# Shaping a nanobody against a DUF6527 family protein

The target was a DUF6527 family protein from Pseudomonadota, possibly a single domain of it.

Target sequence: MGGFTRISSILEKSGGMIFFECPGCSMLHGVNVEAEGRPRWGWNGSVDKPTFTPSIMVQFEQGEPPCTDLEMAEKIHRGEVVQTRVAKVCHSFVTDGRIQFLNDCTHHLAGQTVVIPPLEDDA

Starting nanobody (VHH): QVQLVESGGGLVQAGGSLRLSCAASESILSRYNLGWFRQAPGPEREFVATISKDGIVDYYRNSVKGRFTISRDNAKNTVYLQMNNMKPEDTAVYYCAATRVFLTDNEEFYEYWGQGTQVTVSS

The predicted pose of the binder on its target:
């Protein structure tokens, strides 16, 4: 709604960023193709078969055990449960409309190559 | 219409705790990551925390790490922000917001917003 513009069945654009659905993470990943002050990716300009260079690496942490309800949140607050922060990685090349997940990915598509899935309509 | 409704704001002494709630529809909770932003008088709205739609990945502004915990309880259609060891600098209107983008602290990518709830921390 706000700042997103659909530019193909697989890409949305907002604020100098191009977004696509990552099936390994089940959420949108974005690459900066224009904005200054941030790392930028090369884009072949194709909206149907995009290539972005260089690779895309998304690194994050997960709390283990995850805090998925209020009871768990209260246990963590009281010190009854201590979360460990576990490193996670989604690392890929996007070439000609396909995502090649590298073997260092921590999700189920590590080492596989898939077609960028169509974007869902908004709610 | 999609709506997010915050509650639980109020007055708390420094060092105290407060829990905010954000009620959201099942359609939002199943498709969107939810986050909290806050706005004090004068400064721009700032990111506080976000949680993935599956509740597994959480991410925090550095100044609240270790003090605040975000969680979601999909059975109750609610996201929570547990705020502990509160400081006067935490005083703000707190907003719940929803995004499709993975782990973003950029408010421009949040598509739905609540009306806010006031939190005041007295010294």
């Amino acid at each position: 709604m706000g700042g997103f513009t659909r530019i193909s069945s697989i890409l949305e654009k907002s604020g100098g960023m191009i977004f696509f659905e990552c099936p390994g993470c089940s959420m949108l990943h974005g690459v900066n193709v224009e904005a200054e002050g941030r790392p930028r990716w090369g884009w072949n300009g194709s909206v149907d078969k995009p290539t972005f260079t260089p690779s895309i690496m998304v690194q994050f942490e997960q709390g283990e055990p995850p805090c998925t309800d209020l009871e768990m949140a209260e246990k963590i607050h009281r010190g009854e449960v201590v979360q460990t922060r576990v490193a996670k990685v989604c690392h890929s090349f996007v070439t000609d409309g396909r995502i090649q997940f590298l073997n260092d990915c921590t999700h189920h598509l590590a080492g596989q190559t898939v077609v960028i899935p169509p974007l869902e309509d908004d709610a | 219409q999609v709506q997010l409704v915050e509650s639980g704001g109020g007055l708390v002494q420094a060092g105290g705790s407060l829990r905010l709630s954000c009620a959201a529809s099942e359609s939002i909770l199943s498709r969107y990551n939810l986050g909290w932003f806050r706005q004090a008088p004068g400064p721009e709205r700032e990111f506080v925390a976000t949680i993935s739609k599956d509740g597994i990945v959480d991410y925090y502004r550095n100044s609240v790490k270790g003090r605040f915990t975000i969680s979601r309880d999909n059975a109750k259609n609610t996201v929570y922000l547990q705020m502990n060891n509160m400081k006067p600098e935490d005083t703000a209107v707190y907003y719940c917001a929803a995004t499709r983008v993975f782990l973003t602290d950029n408010e421009e990518f949040y598509e739905y917003w609540g009306q806010g709830t006031q939190v005041t921390v007295s010294s």

The site combined largely hydrophobic strand residues (target Phe19, Met27, Leu28, Val58 and Phe60), the Pro66–Asp69 loop and a helical stretch from Leu70 to His77. In the starting design, CDR3 and CDR2 covered the strands, while the framework leaned against the loop and helix. Numbering runs sequentially along each chain and follows no antibody scheme.

All structures and binding effects here were computed, and none was measured. Each mutant was built on, and compared with, the best design up to that point, called the baseline.

## p.Lys53Phe/p.Val57Ser

The p.Lys53Phe/p.Val57Ser pair was predicted to weaken binding. In CDR2, Lys53 had hydrogen-bonded to the backbone of target Ser26, whereas Phe53 lay against target Ser26 and Met27. Val57 had rested on target Phe60 and Gln62, but serine made only a hydrogen bond to Gln62. Lost nonpolar contact may have mattered, though neither mutation was isolated. The starting design remained the baseline.

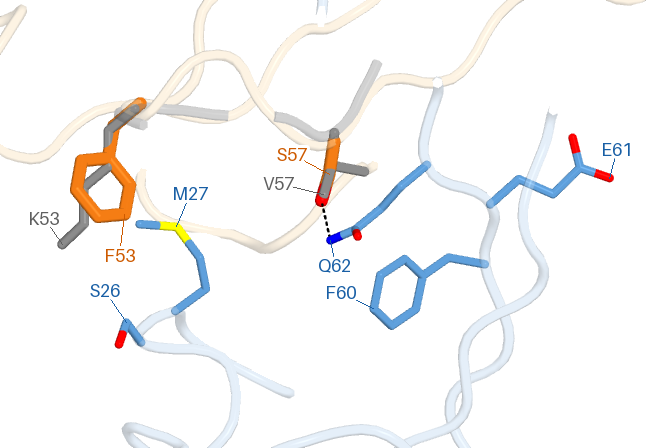
Close-up of p.Lys53Phe/p.Val57Ser, with old side chains gray, new ones orange, and target Ser26, Met27, Phe60, Glu61 and Gln62 blue. Dashes in these pictures mark polar contacts in a single prediction; only those that persist from model to model count as bonds in the text.

## p.Asn33Ser/p.Lys53Phe

With p.Asn33Ser/p.Lys53Phe, engagement of the target was expected to improve. Phe53 again met target Ser26 and Met27, and the smaller Ser33 in CDR1 kept asparagine's contact with Met27. Binder Phe102 also reached target Cys25. An aromatic ring suits a methionine neighbor, and serine perhaps left more room around it. Both mutations were carried forward.

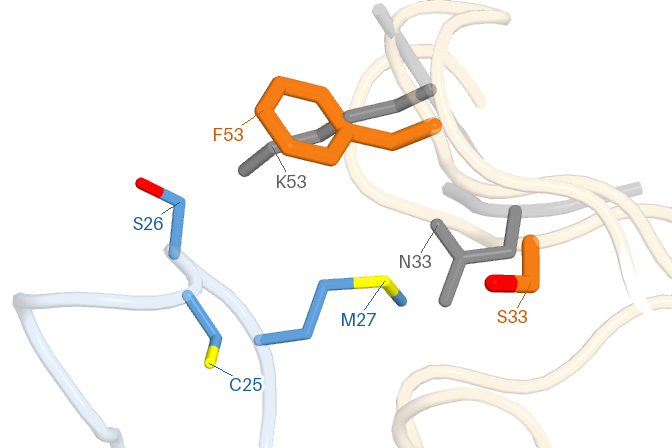
Close-up of p.Asn33Ser/p.Lys53Phe with target Cys25, Ser26 and Met27.

## p.Ile56Leu/p.Thr99Val

On introducing p.Ile56Leu/p.Thr99Val, predicted affinity fell sharply. Leu56 in CDR2 kept isoleucine's contacts with target Gln62 and Pro66 and added a backbone hydrogen bond to Gly63. Position 99 in CDR3 only grazed target Met27, before and after. Binder Phe109 lost target Phe4, but the contacts hardly explained so large a drop.

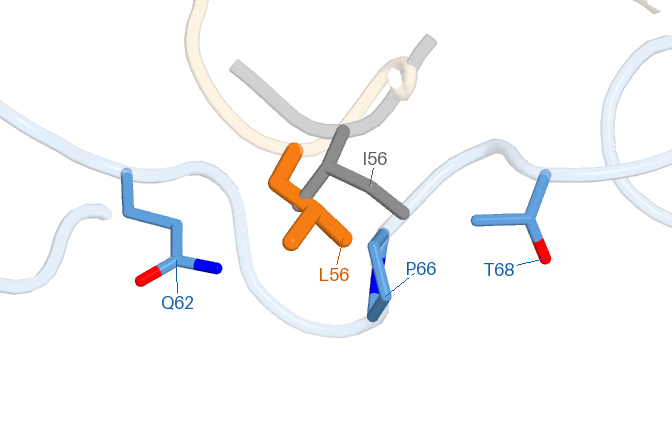
Close-up of p.Ile56Leu with target Gln62, Pro66 and Thr68.

## p.Ser33Phe/p.Tyr110Thr

Relative to the baseline, p.Ser33Phe/p.Tyr110Thr made the modelled interaction much weaker. Phe33 still touched target Met27, and position 110 in CDR3 stayed marginal to the target's N-terminus. Framework contacts with target Cys67 and His77 disappeared. The bulky ring may have nudged the binder aside, or Tyr110 may have been supporting CDR3.

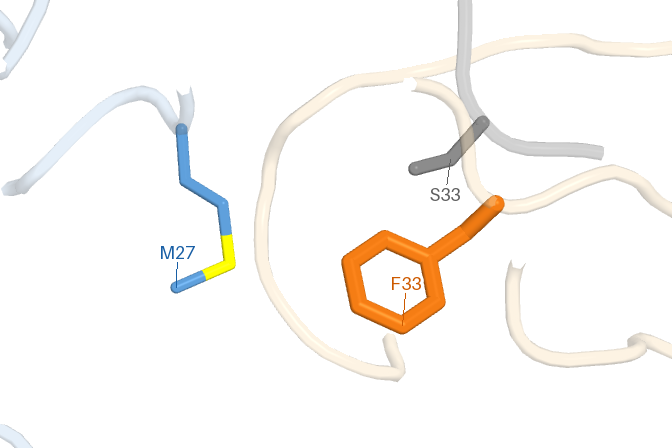
Close-up of p.Ser33Phe with target Met27.

## p.Val101Phe/p.Glu108Phe

For predicted binding, p.Val101Phe/p.Glu108Phe was severely detrimental. In CDR3, Val101 had nestled among target Phe4, Phe19 and Leu28, and Glu108 had made a backbone hydrogen bond to target Gly2. The mutant could not be placed reliably, so its contacts were unknown. A phenyl ring plausibly overfilled the space that valine occupied.

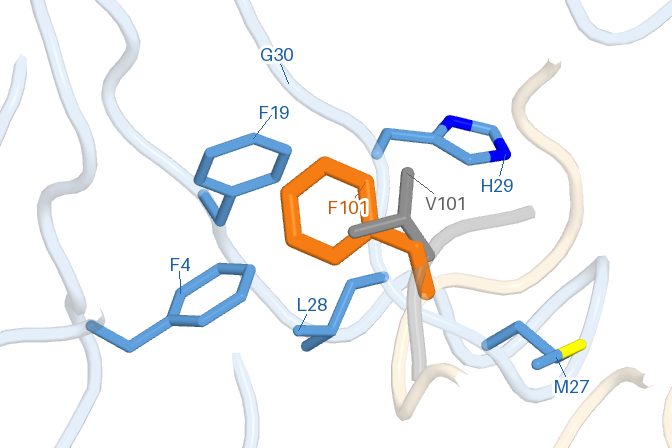
Close-up of p.Val101Phe laid onto the earlier pose, with target Phe4, Phe19, Met27 and Leu28.

## p.Arg100Phe/p.Glu107Ala

The p.Arg100Phe/p.Glu107Ala mutant was computed to bind far more weakly than the baseline. Arg100 in CDR3 had formed a salt bridge with target Glu12 and lain against Leu28, pairing with its backbone, while Glu107 had merely brushed target Met1. No dependable binding mode emerged. Removing a positive charge near acidic target residues seemed the likelier cause.

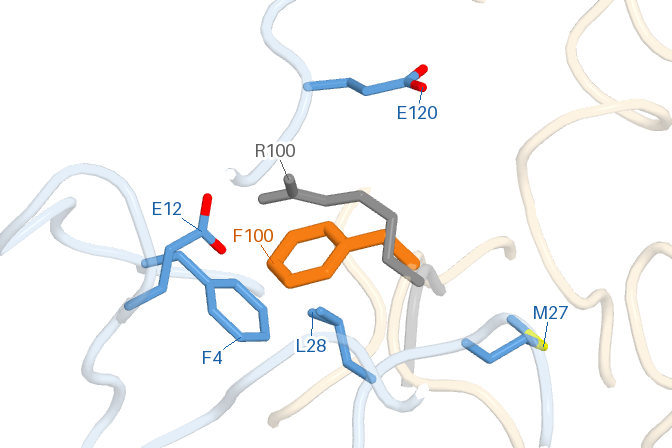
Close-up of p.Arg100Phe laid onto the earlier pose, with target Glu12, Met27, Leu28 and Glu120.

## p.Ser52Thr/p.Ile56Phe

The CDR2 pair p.Ser52Thr/p.Ile56Phe strengthened predicted binding. Position 52 had no consistent target contact in either form. Phe56 retained target Gln62 and Pro66 and extended to Thr68, and framework Asp73 gained a hydrogen bond to the backbone of target Leu70. The broad ring probably covered this loop better than an aliphatic chain. Both mutations joined the baseline.

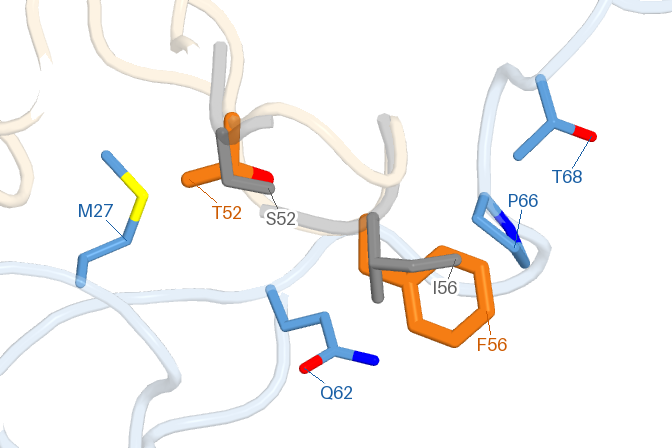
Close-up of p.Ser52Thr/p.Ile56Phe with target Met27, Gln62, Pro66 and Thr68.

## p.Val101Gly/p.Phe109Ala

Once the binder took on p.Val101Gly/p.Phe109Ala, its engagement was likely to be impaired. Gly101 gave up valine's hydrophobic contacts. Phe109 in CDR3 had spanned target Phe4, Ser14, Met17 and Phe19, of which alanine reached only Phe19. The binder shifted, gaining CDR2 contacts but breaking the salt bridge from its Arg19 to target Glu74. Emptying the hydrophobic patch presumably loosened CDR3.

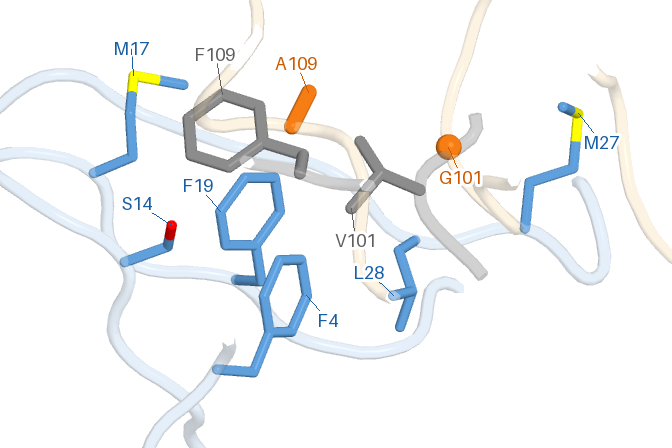
Close-up of p.Val101Gly/p.Phe109Ala with target Phe4, Ser14, Met17, Phe19 and Leu28.

## p.Ser33Glu/p.Gly55Ala

With p.Ser33Glu/p.Gly55Ala, computed affinity dropped steeply. Glu33 pressed on target Met27, which serine now only skimmed, bringing a charge against a nonpolar side chain. Gly55 in CDR2 had lightly touched target Pro66, Cys67 and Thr68, and alanine brushed Cys67 alone. Binder contacts with target Pro66 and Asp69 were lost. Either the charge or the loss of glycine's backbone freedom could have been responsible.

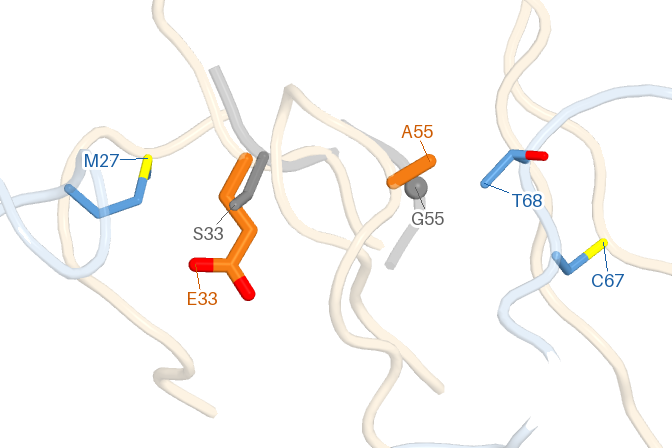
Close-up of p.Ser33Glu/p.Gly55Ala with target Met27, Cys67 and Thr68.

## p.Arg31His/p.Arg100Thr

Against the baseline, p.Arg31His/p.Arg100Thr left the predicted interaction far weaker. Arg31 in CDR1 had formed a salt bridge with target Glu120. Arg100, in this baseline, had paired with target Glu21 and also contacted Ser26, Met27 and Leu28. The mutant's placement was uncertain, as with the earlier replacement of Arg100, again suggesting that this acidic neighborhood favored positive charge.

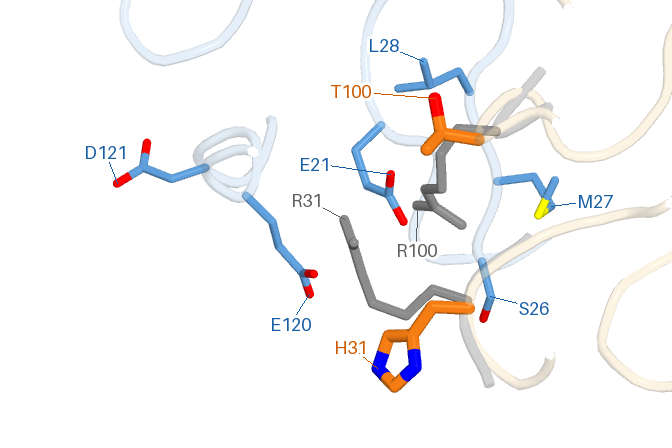
Close-up of p.Arg31His/p.Arg100Thr laid onto the earlier pose, with target Glu21, Ser26, Met27, Leu28 and Glu120.

## p.Val101Ile/p.Leu103Lys

For binding, p.Val101Ile/p.Leu103Lys was predicted to be highly detrimental. Ile101 kept target Phe19 and Leu28 but lost Phe4, despite its extra carbon. Leu103 in CDR3 had leaned on target Phe60, whereas lysine found no lasting partner. Trading a hydrophobic contact for an unpaired charge was probably costly, and isoleucine may also have fitted poorly.

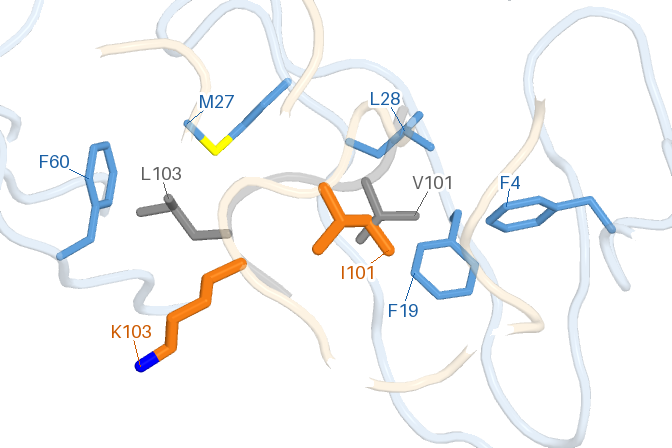
Close-up of p.Val101Ile/p.Leu103Lys with target Phe4, Phe19, Leu28 and Phe60.

## p.Val57Ser/p.Glu111Asp

The p.Val57Ser/p.Glu111Asp mutant bound more strongly than the baseline in the model. This time Ser57 kept target Phe60 while hydrogen-bonding to Gln62. In CDR3, Glu111 had sat near the like-charged target Asp122, and the shorter aspartate only skirted the target's N-terminus, probably easing repulsion. New backbone hydrogen bonds joined binder Phe56 to target Gly63 and binder Asn74 to target Thr68.

Both mutations were kept. Ser57 had also appeared in a mutant predicted to be weaker, so its value may have depended on its neighbors, or the gain may have come from Asp111.

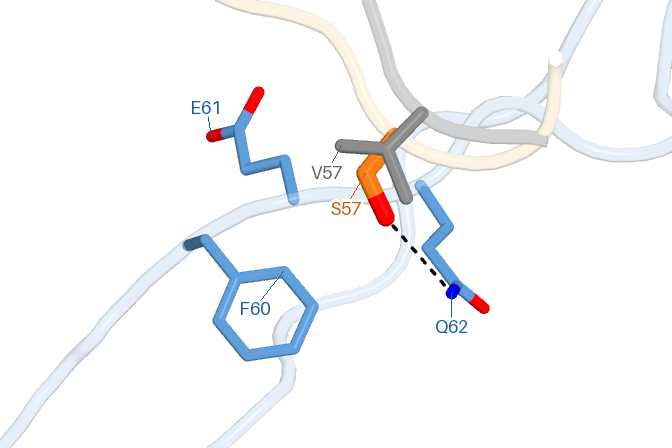
Close-up of p.Val57Ser with target Phe60, Glu61 and Gln62.

## p.Thr52Ser/p.Asp111Pro

The p.Thr52Ser/p.Asp111Pro pair greatly weakened modelled binding. Thr52 had by now come to rest on target Met27, a contact that serine, lacking the methyl group, did not hold. Pro111 reached target Phe4, but binder Ser57 lost both target Phe60 and Gln62. CDR2 may have slackened, or proline may have distorted the base of CDR3.

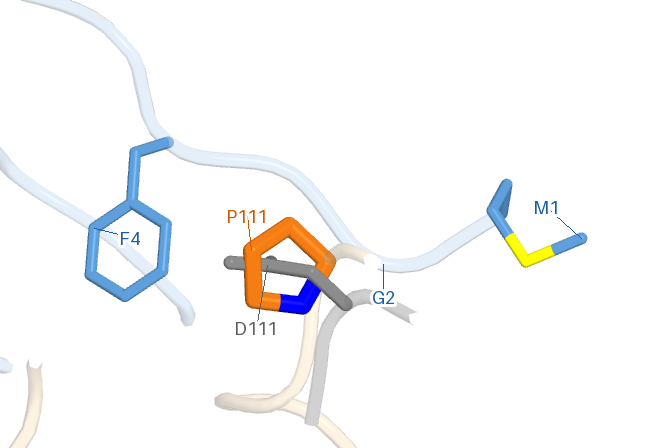
Close-up of p.Asp111Pro with target Met1, Gly2 and Phe4.

## p.Tyr32Phe/p.Val101Gly

If the binder carried p.Tyr32Phe/p.Val101Gly, its engagement was expected to suffer badly. Position 32 in CDR1 made no regular target contact either way. Gly101 offered a backbone hydrogen bond to target Leu28 in place of valine's packing, and binder Phe53 lost target Ser26 and Met27. Taken with the phenylalanine and isoleucine mutants, this suggested that valine was about the right size here.

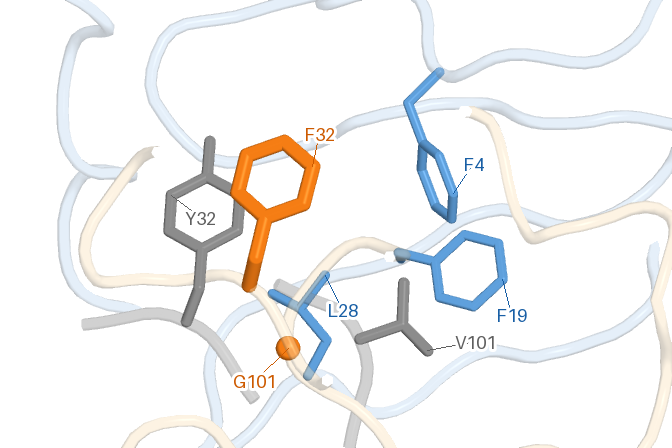
Close-up of p.Tyr32Phe/p.Val101Gly with target Phe4, Phe19 and Leu28.

## p.Asp54Ser/p.Asp58Arg

Following p.Asp54Ser/p.Asp58Arg, expected affinity decreased substantially. In CDR2, Asp54 had only grazed target Thr68, but Asp58 had formed a salt bridge with target Arg85. The mutant had no trustworthy docked position. Turning that attraction into repulsion between two arginines was the simplest interpretation.

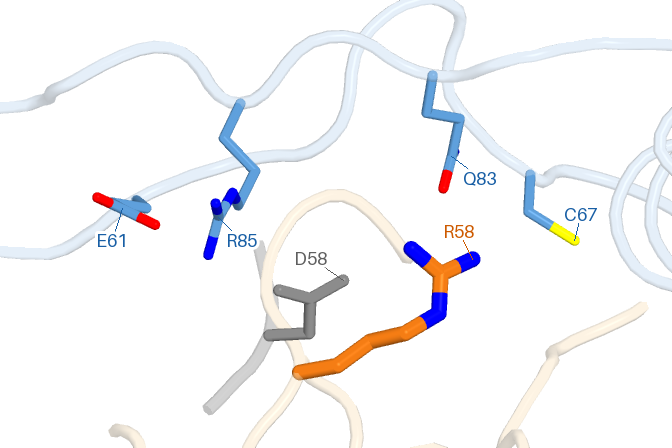
Close-up of p.Asp58Arg with target Glu61, Cys67, Gln83 and Arg85.

## p.Tyr32Thr/p.Phe109Leu

Compared with the baseline, p.Tyr32Thr/p.Phe109Leu made the predicted interaction neither clearly stronger nor weaker. Thr32, like tyrosine, had no stable target contact. Leu109 let go of target Ser14 and Met17 but held Phe4 and Phe19, apparently the more important pair. New CDR1 hydrogen bonds to target Glu120 and Ser26 may have compensated. The baseline was retained.

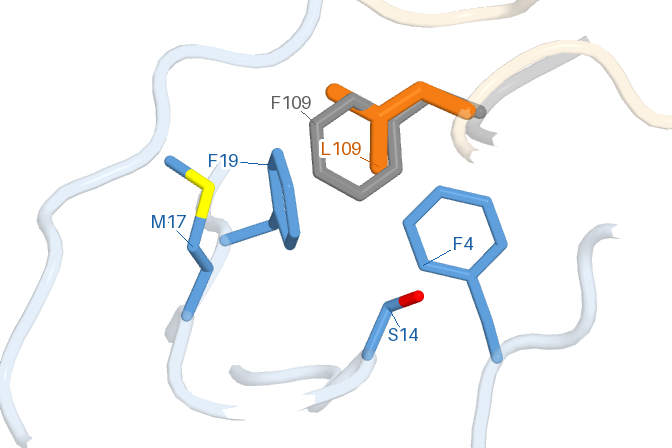
Close-up of p.Phe109Leu with target Phe4, Ser14, Met17 and Phe19.

## p.Phe56Glu/p.Ser57Asp

For computed binding, p.Phe56Glu/p.Ser57Asp was very harmful. Glu56 abandoned the ring's packing against target Gln62, Pro66 and Thr68, making only a backbone hydrogen bond with Gln62. Asp57 stayed on target Phe60 and gained a salt bridge to Lys88. That ion pair apparently could not repay the lost packing and the cost of desolvating two carboxylates.

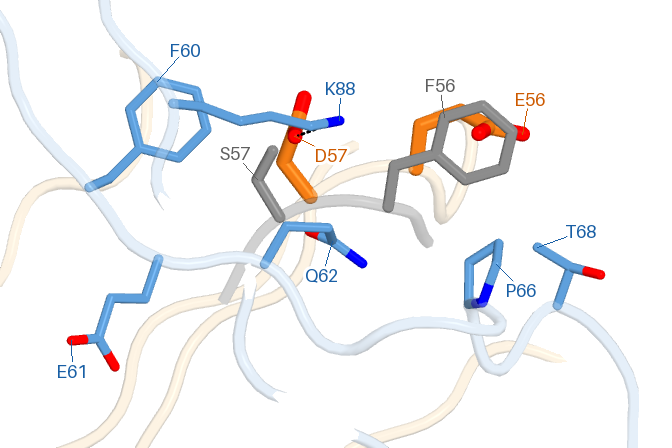
Close-up of p.Phe56Glu/p.Ser57Asp with target Phe60, Gln62, Pro66, Thr68 and Lys88.

## p.Phe102Val/p.Phe109Leu

The p.Phe102Val/p.Phe109Leu mutant was predicted to bind much less well than the baseline. Phe102 in CDR3 had sat among target Cys25, Met27, His29, Val58 and Phe60. Valine kept only Met27 and the backbone hydrogen bond to Leu28. Leu109 held target Phe4 and Phe19, as it had when tolerated earlier, so the underfilled site at 102 was the probable cause.

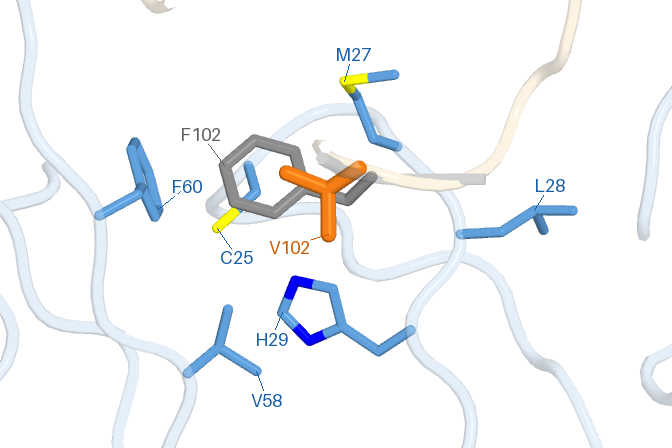
Close-up of p.Phe102Val with target Cys25, Met27, Leu28, His29, Val58 and Phe60.

## The resulting design

The best design carried p.Asn33Ser/p.Ser52Thr/p.Lys53Phe/p.Ile56Phe/p.Val57Ser/p.Glu111Asp. It was predicted to bind far better than the starting nanobody, with a confidently modelled interface.

Final sequence: QVQLVESGGGLVQAGGSLRLSCAASESILSRYSLGWFRQAPGPEREFVATITFDGFSDYYRNSVKGRFTISRDNAKNTVYLQMNNMKPEDTAVYYCAATRVFLTDNEEFYDYWGQGTQVTVSS

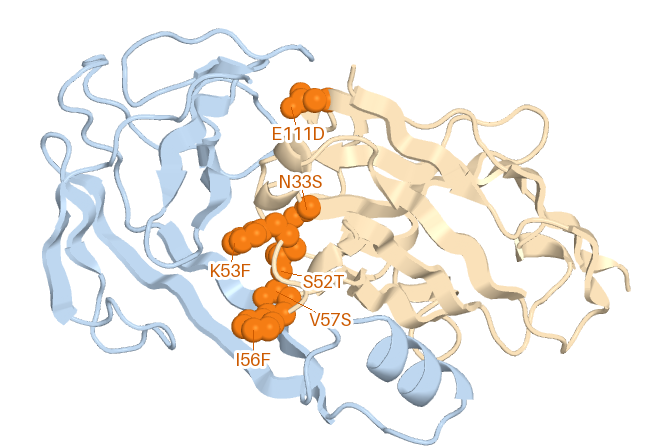
The whole final complex, with the target pale blue, the binder pale orange and side chains that differ from the start as orange spheres.

## What this target wants from a binder

Because mutations came in pairs, these preferences remain inferences. The predictions favored a hydrophobic CDR3 laid against the target's strands: a compact valine at 101, phenylalanine at 102, leucine at 103, and phenylalanine or leucine at 109. Arginine was favored at 100, where it and Phe102 paired with the backbone of target Leu28.

Around target Met27, the predictions favored a small Ser33, Thr52 and an aromatic Phe53. Further along CDR2, they favored Phe56 over the target's Pro66 loop and Asp58 opposite target Arg85, with Ser57 useful only in some contexts. The unmutated framework completed the interface, with binder Arg72, Asp73, Asn74, Tyr80 and Gln82 along the target's loop and helix, and binder Arg19 paired with target Glu74.

The predictions argued against bulk or charge at binder position 33, resizing Val101, shrinking Phe102, replacing Arg100, putting charges at 56 or 103, and placing like charges near target Arg85 or Asp122.